# Reshaping a nanobody against ParM

An arginine stands out on one strand of the chromosome segregation protein ParM, flanked by a glycine and a tyrosine. Like any arginine, it combines a positively charged tip with a long, largely nonpolar stem.

The target sequence was: MNKKNRLSKNQKDALFILALLESKNKTNPVAVTKVRSMVESTRAGVLDPSNFRKGIHMLASRGLIEVGRYKDLSLAMKLTSLGRHDAAKIYRERTGEQLDIKNTEDEQITIFDNKEGLHHDI

The starting nanobody was: EVQLVESGGGLVQPGGSLRLSCAASGYTSSISFVGWYRQAPGKGREFVAAIARGGRTDYADSVKGRFTISRDNSKNTVYLQMNSLRAEDTAVYYCAATGEDNIFTYYWGQGTQVTVSS

The two are predicted to dock like this:
């Protein structure tokens, strides 16, 4: 359905920030508040925290990110393998560079398989 | 090592109330928070409410003021009191917990159906 593929501007910006951080080897969980702050700095504006969190939960419900919580219940997030695909596309569109996507789980199966893996697209 | 069992779902009319329970067993000392999530047909799983070991709570905006999460540590049980139920609250409700060692590794219950229909 068309709604499942549509990403809001905030959601695209969040995926871009996560890809940017991974390109700099910052692949550990990232606080949602930090990502929102980074999005705000690129826009020279302020985002509503509730609306931003809603978009993050929707990304999680679509399987594009995982959401966790620190002990104080503050939100943390990271890309899934599926989400890295979308994020890499956005990253390339905005920077002109390919994101070097690394899964912490091995993709050894693709070495033994003549079929294209999910991450062969740039 | 941690098992979660939900109960309390059912059929209720709009404006009605239900109280869901999530009983935890096994190695429960490792749990840092328990949350409720729901999944409506054809939709992804969405966050509803969470309660941390220290008692701090969080709620989705769509349920604030209507749902209350609470905990009875003596019973290793977390409750979701759902008031003023609406048709859009119809979903399978899942209890979930995560431990201190990996905040992305969730233990899930099997879910309990909540249906709000006239």
């Amino acid at each position: 359905m068309n709604k499942k593929n549509r990403l809001s501007k905030n959601q695209k910006d969040a995926l871009f920030i996560l890809a940017l951080l991974e390109s700099k080897n910052k692949t550990n969980p990232v606080a949602v508040t930090k990502v929102r702050s980074m999005v705000e700095s690129t826009r020279a504006g302020v985002l509503d925290p509730s609306n931003f969190r809603k978009g993050i939960h929707m990304l999680a419900s679509r399987g594009l990110i995982e959401v966790g919580r620190y002990k104080d219940l503050s939100l943390a997030m990271k890309l899934t393998s599926l989400g890295r695909h979308d994020a890499a596309k956005i990253y390339r569109e905005r920077t002109g560079e390919q994101l070097d996507i690394k899964n912490t789980e091995d993709e050894q199966i693709t070495i033994f398989d003549n079929k294209e893996g999910l991450h062969h697209d740039i | 090592e941690v098992q979660l069992v939900e109960s309390g779902g059912g059929l209720v009319q709009p404006g009605g109330s239900l109280r869901l329970s999530c009983a935890a067993s096994g190695y429960t000392s490792s749990i840092s928070f328990v949350g409720w999530y729901r999944q409506a047909p054809g939709k992804g799983r969405e966050f509803v409410a969470a309660i941390a070991r220290g008692g701090r709570t969080d709620y989705a905006d769509s349920v604030k003021g209507r749902f209350t999460i609470s905990r009875d540590n003596s019973k290793n049980t977390v409750y979701l009191q759902m008031n003023s139920l609406r048709a859009e609250d119809t979903a399978v409700y899942y209890c979930a917990a995560t431990g201190e060692d990996n905040i992305f590794t969730y233990y899930w219950g099997q879910g309990t159906q909540v249906t709000v229909s006239s």

Every structure and outcome here reflects a computational prediction of the interface, not a laboratory measurement. Each candidate was made from the running best and compared with it. Residues are numbered sequentially along each chain rather than by an antibody scheme, and all replacements were in the binder.

## Candidate 1: Phe33→Ile

With Phe33→Ile, predicted binding to the target was greatly enhanced. The starting design had no reliable placement on ParM, whereas this candidate settled with Ile33, in CDR1, against the target's Arg69 and Leu73.

A compact, branched hydrocarbon may have suited the arginine stem and the leucine better than an aromatic ring, although there were no earlier contacts to compare. The candidate became the running best.

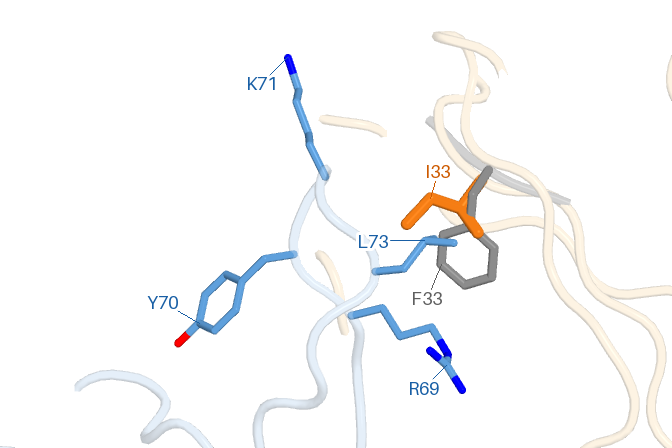
Phe33→Ile, with the old binder laid onto the new pose, shows the old side chain in gray, the new in orange, and target residues Arg69, Tyr70, Lys71 and Leu73 in blue. These views use one predicted model apiece and draw its polar contacts as dashes; the text counts only contacts that most of the models share.

## Candidate 2: Ile103→Thr + Phe104→Arg

Built from the running best, the Ile103→Thr + Phe104→Arg candidate was predicted to be much the weaker binder. In CDR3, Ile103 had rested on the target's Gly68, Arg69 and Tyr70, while Phe104 had covered its Pro29, Glu66, Val67, Gly68, Met77 and Lys78.

With both positions made polar, no dependable pose remained. Lost hydrophobic packing was the likely cause, but neither replacement could be blamed alone. Both were dropped.

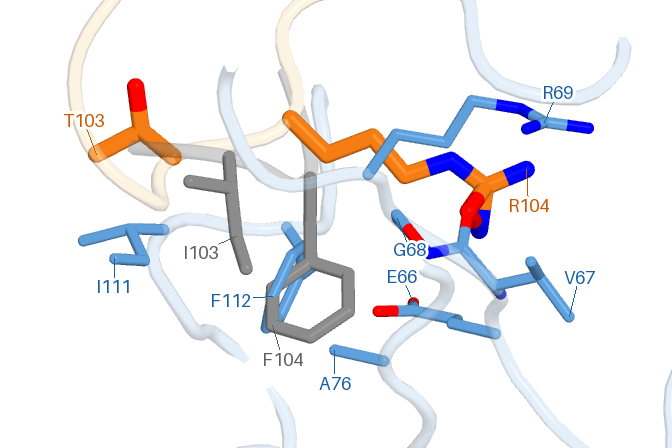
Ile103→Thr + Phe104→Arg is shown with target residues including Glu66, Val67, Gly68 and Arg69.

## Candidate 3: Tyr106→Arg

Once Tyr106→Arg was made, binding was expected to be better. Tyr106, in CDR3, had hydrogen-bonded to the backbone of the target's Val67, and the arginine made no lasting contact at all.

The gains appeared nearby, where the binder's Ile103 reached the target's Pro29 and formed a backbone-to-backbone hydrogen bond with its Arg69. Giving up one bond may have let the loop sit better along the target strand. Arg106 was carried forward.

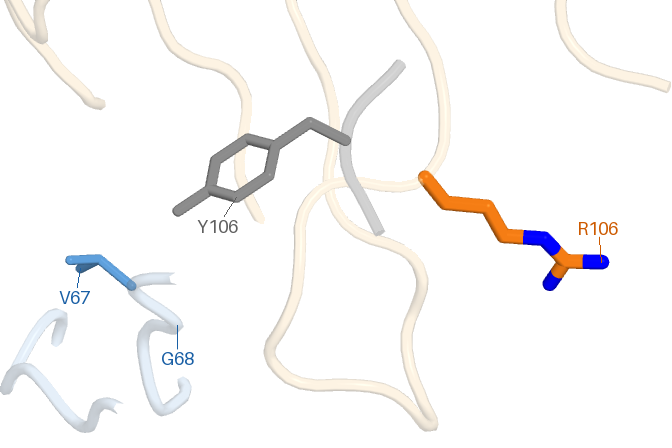
Tyr106→Arg is shown with target residues Val67 and Gly68.

## Candidate 4: Asn102→Phe + Ile103→Lys

Benchmarked against the running best, Asn102→Phe + Ile103→Lys ranked far lower for predicted binding. Asn102 had made no steady contact, but Ile103 had supplied both packing and the backbone bond, and the candidate could not be placed with confidence.

A lysine beside the target's Arg69 could have introduced charge repulsion, though the added phenylalanine may also have interfered. The pair was discarded.

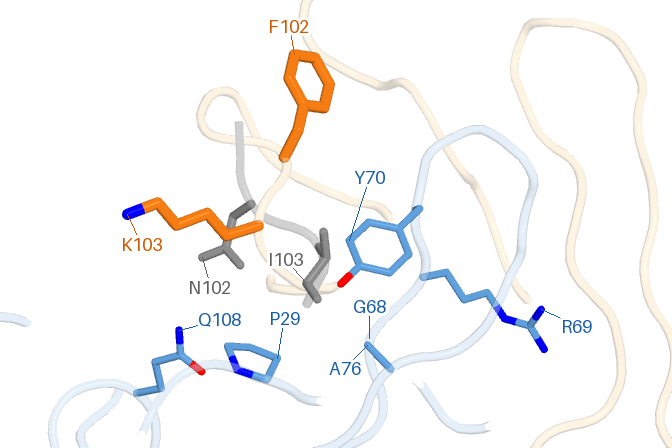
Asn102→Phe + Ile103→Lys, laid onto the earlier pose, appears with target residues including Pro29, Gly68, Arg69 and Tyr70.

## Candidate 5: Ile103→Glu + Phe104→Trp

For Ile103→Glu + Phe104→Trp, the computed outcome was a far looser binder. Glu103 still lay against the target's Arg69 and Tyr70 but lost Pro29, Gly68 and the backbone bond. Trp104 kept the phenylalanine's partners and added the target's Ala76 and Met77.

The pose shifted, however, and the binder's Asp58 stopped packing against the target's Arg69. Wider contact at one position evidently did not ensure a better interface, and neither replacement was kept.

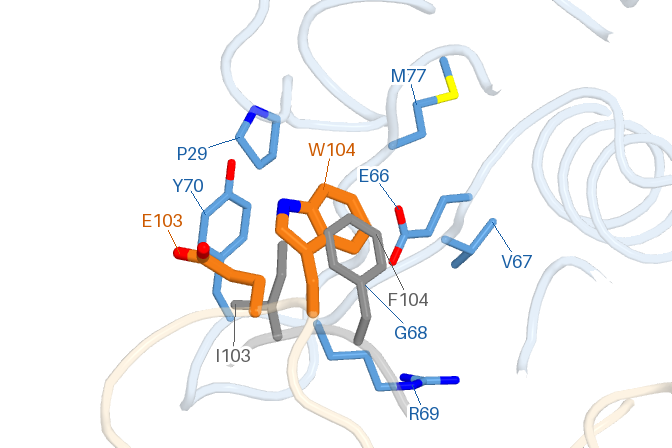
Ile103→Glu + Phe104→Trp is shown with the target's Pro29, Glu66 through Tyr70, and Met77.

## Candidate 6: Asp58→Gly + Ile103→Phe

Asp58→Gly + Ile103→Phe, placed in the running best, shifted predicted binding sharply for the worse. Asp58, in CDR2, had formed a salt bridge with the target's Arg69, a residue that the binder's Ile103 also contacted.

Glycine removed the charge, and phenylalanine may have been too bulky for the isoleucine's place. No credible pose emerged, and the running best stood.

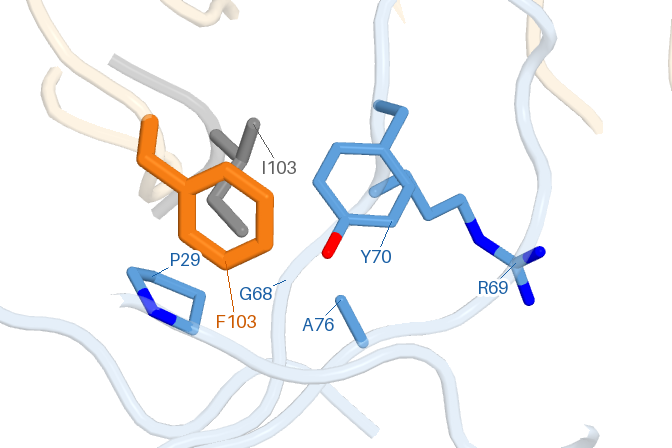
Ile103→Phe is shown with target residues Pro29, Gly68, Arg69, Tyr70 and Ala76.

## Candidate 7: Ala50→Gly + Ile103→Tyr

In the presence of Ala50→Gly + Ile103→Tyr, modelled binding was greatly diminished. Ala50, in CDR2, and Ile103 had both touched the target's Arg69, and without them the binder had no settled position.

Losing the alanine's methyl group, crowding the strand with a ring, or both could explain this. The candidate was set aside.

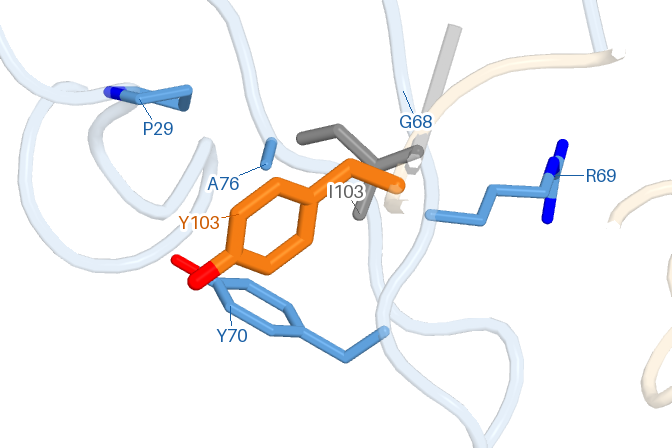
Ile103→Tyr is shown with target residues Pro29, Gly68, Arg69, Tyr70 and Ala76.

## Candidate 8: Phe104→Lys

The Phe104→Lys candidate was predicted to be a far weaker binder than the running best. The lysine formed a salt bridge with the target's Glu66, but the ring's packing across Pro29, Glu66, Val67, Gly68 and Lys78 vanished, and the pose moved.

This single replacement isolated position 104. An exposed ion pair, which competes with water, apparently could not repay the loss of a broad nonpolar contact. Phe104 stayed.

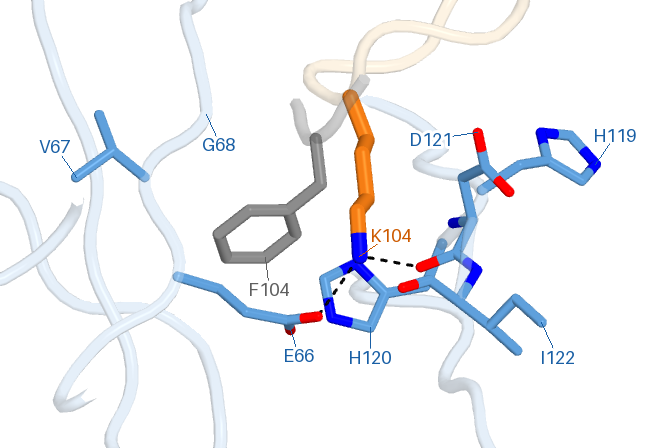
Phe104→Lys is shown with target residues including Glu66, Val67 and Gly68.

## Candidate 9: Ala52→Asn + Arg56→Lys

When Ala52→Asn + Arg56→Lys was made, predicted binding improved. Both CDR2 positions kept their contact with the target's Leu73, and Asn52 added a hydrogen bond to the backbone of its Lys71. Lys56 preserved the arginine's bond to the backbone of the target's Asp72, while no longer packing against that residue.

Loops often leave backbone groups free for an amide to pair with, so the new bond was a plausible source of the gain. The replacements were not tested separately, and both were carried forward.

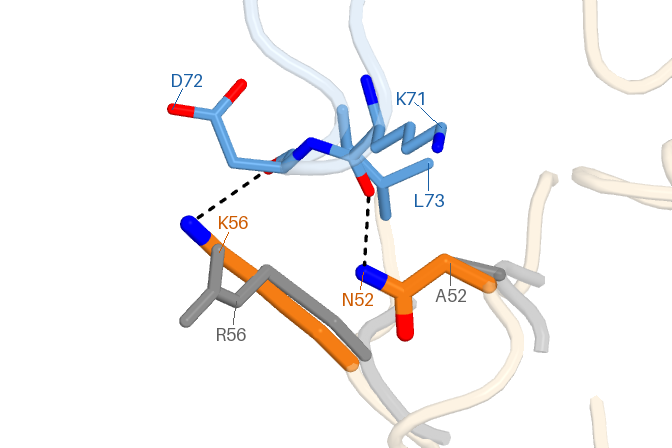
Ala52→Asn + Arg56→Lys is shown with target residues Lys71, Asp72 and Leu73.

## Candidate 10: Ala50→Glu + Phe104→Ser

Set against the running best, Ala50→Glu + Phe104→Ser ranked far lower for computed binding. Ala50 had rested on the target's Arg69 and Phe104 on the patch around its Val67, but the candidate found no convincing pose.

Serine was probably too small and polar to stand in for the ring. Glutamate, although opposite in charge to the arginine, may not have fitted the alanine's space. Both were rejected.

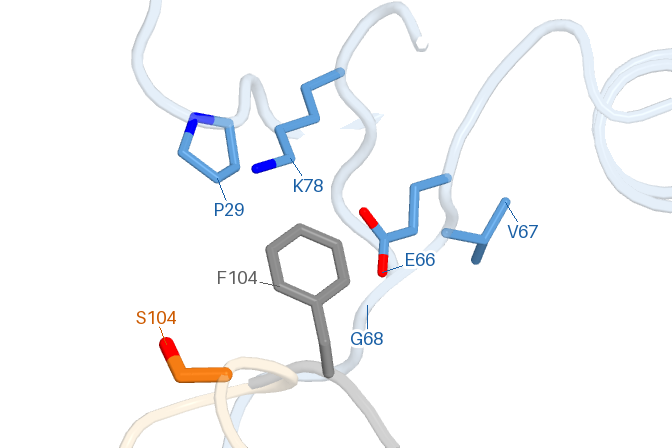
Phe104→Ser, laid onto the earlier pose, appears with target residues Pro29, Glu66, Val67, Gly68 and Lys78.

## Candidate 11: Asp101→Ser + Thr105→Pro

Asp101→Ser + Thr105→Pro gave a binder predicted to be tighter than the running best. Neither original CDR3 residue had held a steady contact. Ser101 made none either, and Pro105 only grazed the target's Val67.

The contacts therefore did not explain the gain. Proline might have stiffened the loop beside the binder's Phe104, but removing a charge could also have mattered. Both replacements were kept.

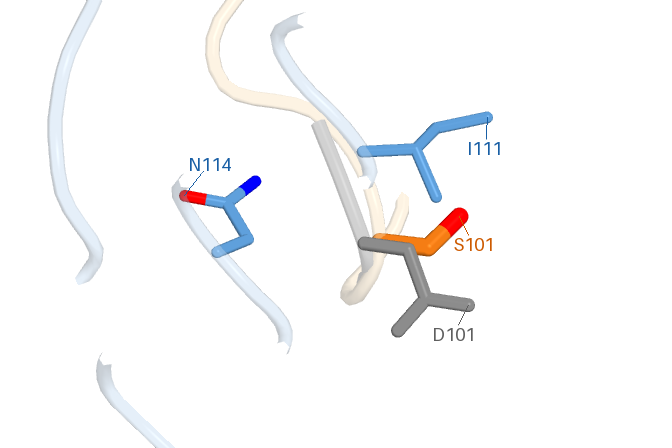
Asp101→Ser, with the old binder laid onto the new pose, appears with target residues Ile111 and Asn114.

## Candidate 12: Ile103→Glu

Introduced alone, Ile103→Glu shifted predicted binding unfavorably. The glutamate kept the backbone bond and the packing with the target's Arg69 and Tyr70, and it reached Ala76, but it lost Pro29 and Gly68.

The pose changed, and the binder's Asp58 lost a salt bridge that it had by then formed with the target's Arg53. Nonpolar fit seemed to matter more at position 103 than a negative charge near an arginine, and Ile103 was retained.

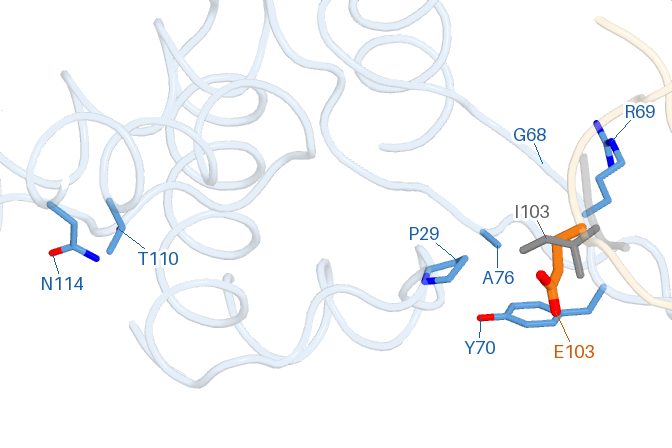
Ile103→Glu is shown with target residues including Pro29, Gly68, Arg69, Tyr70 and Ala76.

## Candidate 13: Asp58→Ser + Ile103→Phe

With Asp58→Ser + Ile103→Phe, predicted binding fell steeply. Serine could not reproduce the aspartate's salt bridges to the target's Arg53 and Arg69, and a ring again displaced the isoleucine that had lain along the strand.

As in candidate 6, no reliable pose remained and the two effects could not be separated. The running best was unchanged.

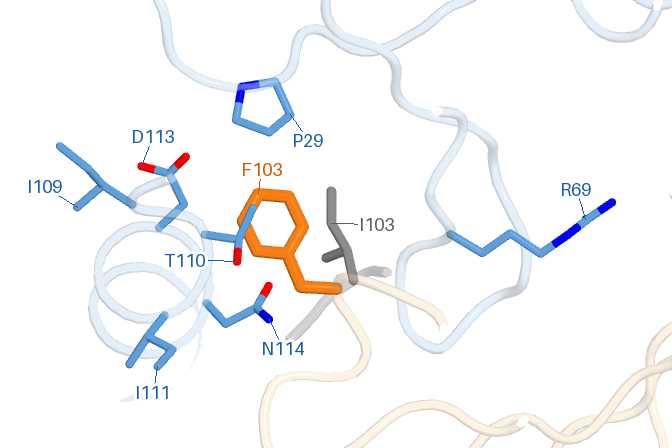
Ile103→Phe, laid onto the earlier pose, appears with target residues including Pro29 and Arg69.

## Candidate 14: Ile33→Trp

Derived from the running best, the Ile33→Trp candidate was modelled as the weaker binder. Tryptophan still contacted the target's Arg69 and Leu73, and it added a hydrogen bond to the Arg69 backbone.

Meanwhile, the binder's Ala50 traded its contact with that arginine for one with the leucine. Together with the starting phenylalanine, this suggested that large rings at position 33 disturbed the neighboring packing. Ile33 remained.

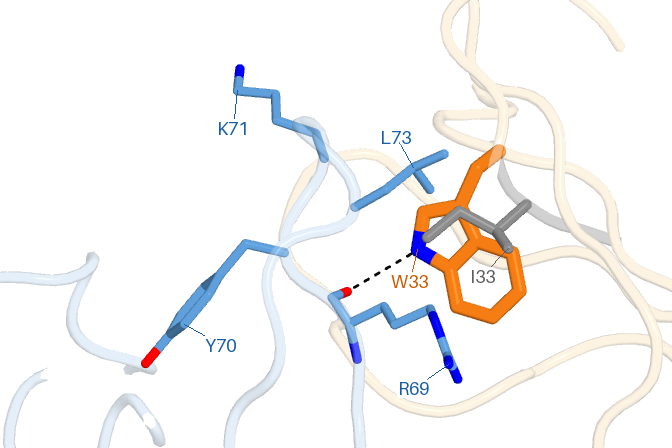
Ile33→Trp is shown with target residues Arg69, Tyr70, Lys71 and Leu73.

## Candidate 15: Ser101→His + Phe104→Asn

After Ser101→His + Phe104→Asn, binding was expected to be far poorer. Position 101 still had no stable contact, while Asn104 merely brushed the target's Glu66, Val67 and Gly68.

As the pose shifted, the binder's framework residue Phe47 lost the target's His57, and Ala50 lost the target's Arg69. Given candidate 8, the missing ring was the likelier cause. Neither replacement was adopted.

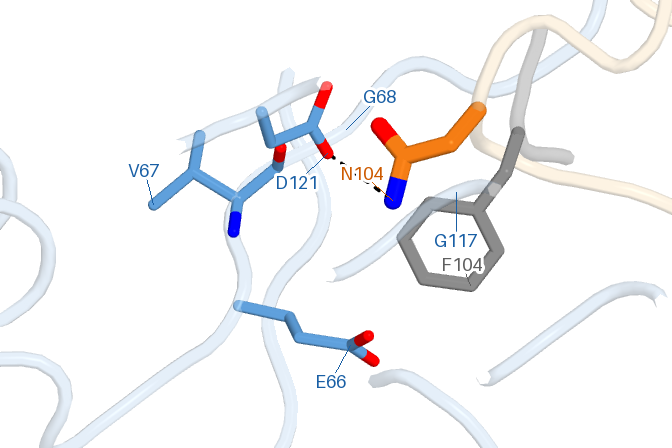
Phe104→Asn, with the old binder laid onto the new pose, appears with target residues including Glu66, Val67 and Gly68.

## Candidate 16: Thr57→Val + Glu100→Thr

Compared with the running best, Thr57→Val + Glu100→Thr ranked about equally for predicted binding. Position 57, in CDR2, only skimmed the target's Leu73 with either side chain. In CDR3, Thr100 exchanged a salt bridge with the target's Lys71 for a faint touch, and elsewhere Asp58 lost its bridge to the target's Arg53.

Those ion pairs may have contributed little, unless the valine offset their loss. The running best was kept as it was.

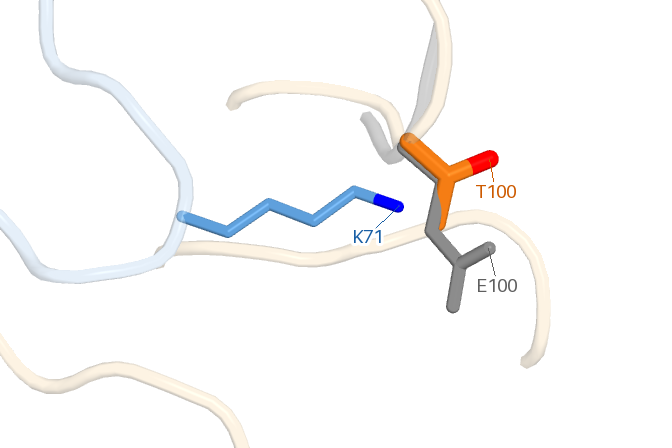
Glu100→Thr is shown with target residue Lys71.

## The resulting design

The overall best was candidate 11, which carried Phe33→Ile + Ala52→Asn + Arg56→Lys + Asp101→Ser + Thr105→Pro + Tyr106→Arg. Its interface was modelled with confidence, and its predicted binding was far better than that of the start.

Its sequence was: EVQLVESGGGLVQPGGSLRLSCAASGYTSSISIVGWYRQAPGKGREFVAAINRGGKTDYADSVKGRFTISRDNSKNTVYLQMNSLRAEDTAVYYCAATGESNIFPRYWGQGTQVTVSS

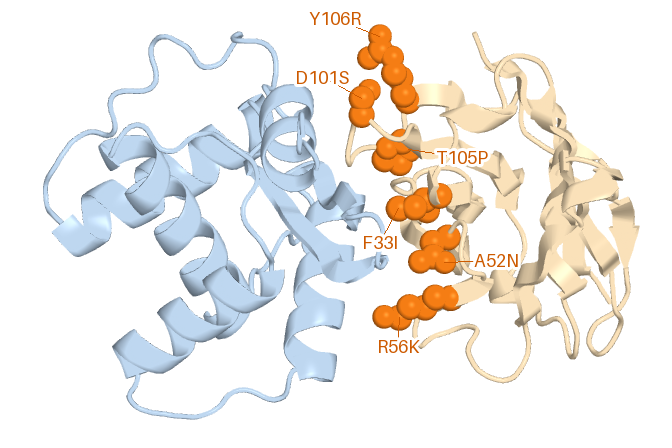
The whole final complex shows the target in pale blue and the binder in pale orange, with side chains that differ from the start as orange spheres.

## What ParM wants from a binder

The predictions favored a hydrophobic CDR3 pair lying along the target's Glu66 to Tyr70 strand. The binder's Ile103 supplied branched, nonpolar packing and a backbone hydrogen bond, while Phe104 spread an aromatic ring over the adjoining patch. Nearby, Arg106 and the pairing of Ser101 with Pro105 were favored despite little direct contact.

Around the target's Arg69, the preferred binder placed compact nonpolar side chains at 33 and 50, an aromatic ring at 47 and an acid at 58. Position 47 was never varied, however, and 50 and 58 changed only alongside other positions. At the target's Lys71 to Leu73 loop, the predictions favored Asn52 with Lys56, both bonding to the backbone, while the salt bridge from the binder's Glu100 appeared dispensable.

The predictions argued against large rings at 33, polar or charged residues at 103 and 104 and, on evidence from paired replacements only, aromatic residues at 103. They also cautioned against gaining a hydrogen bond or salt bridge at the cost of this central packing.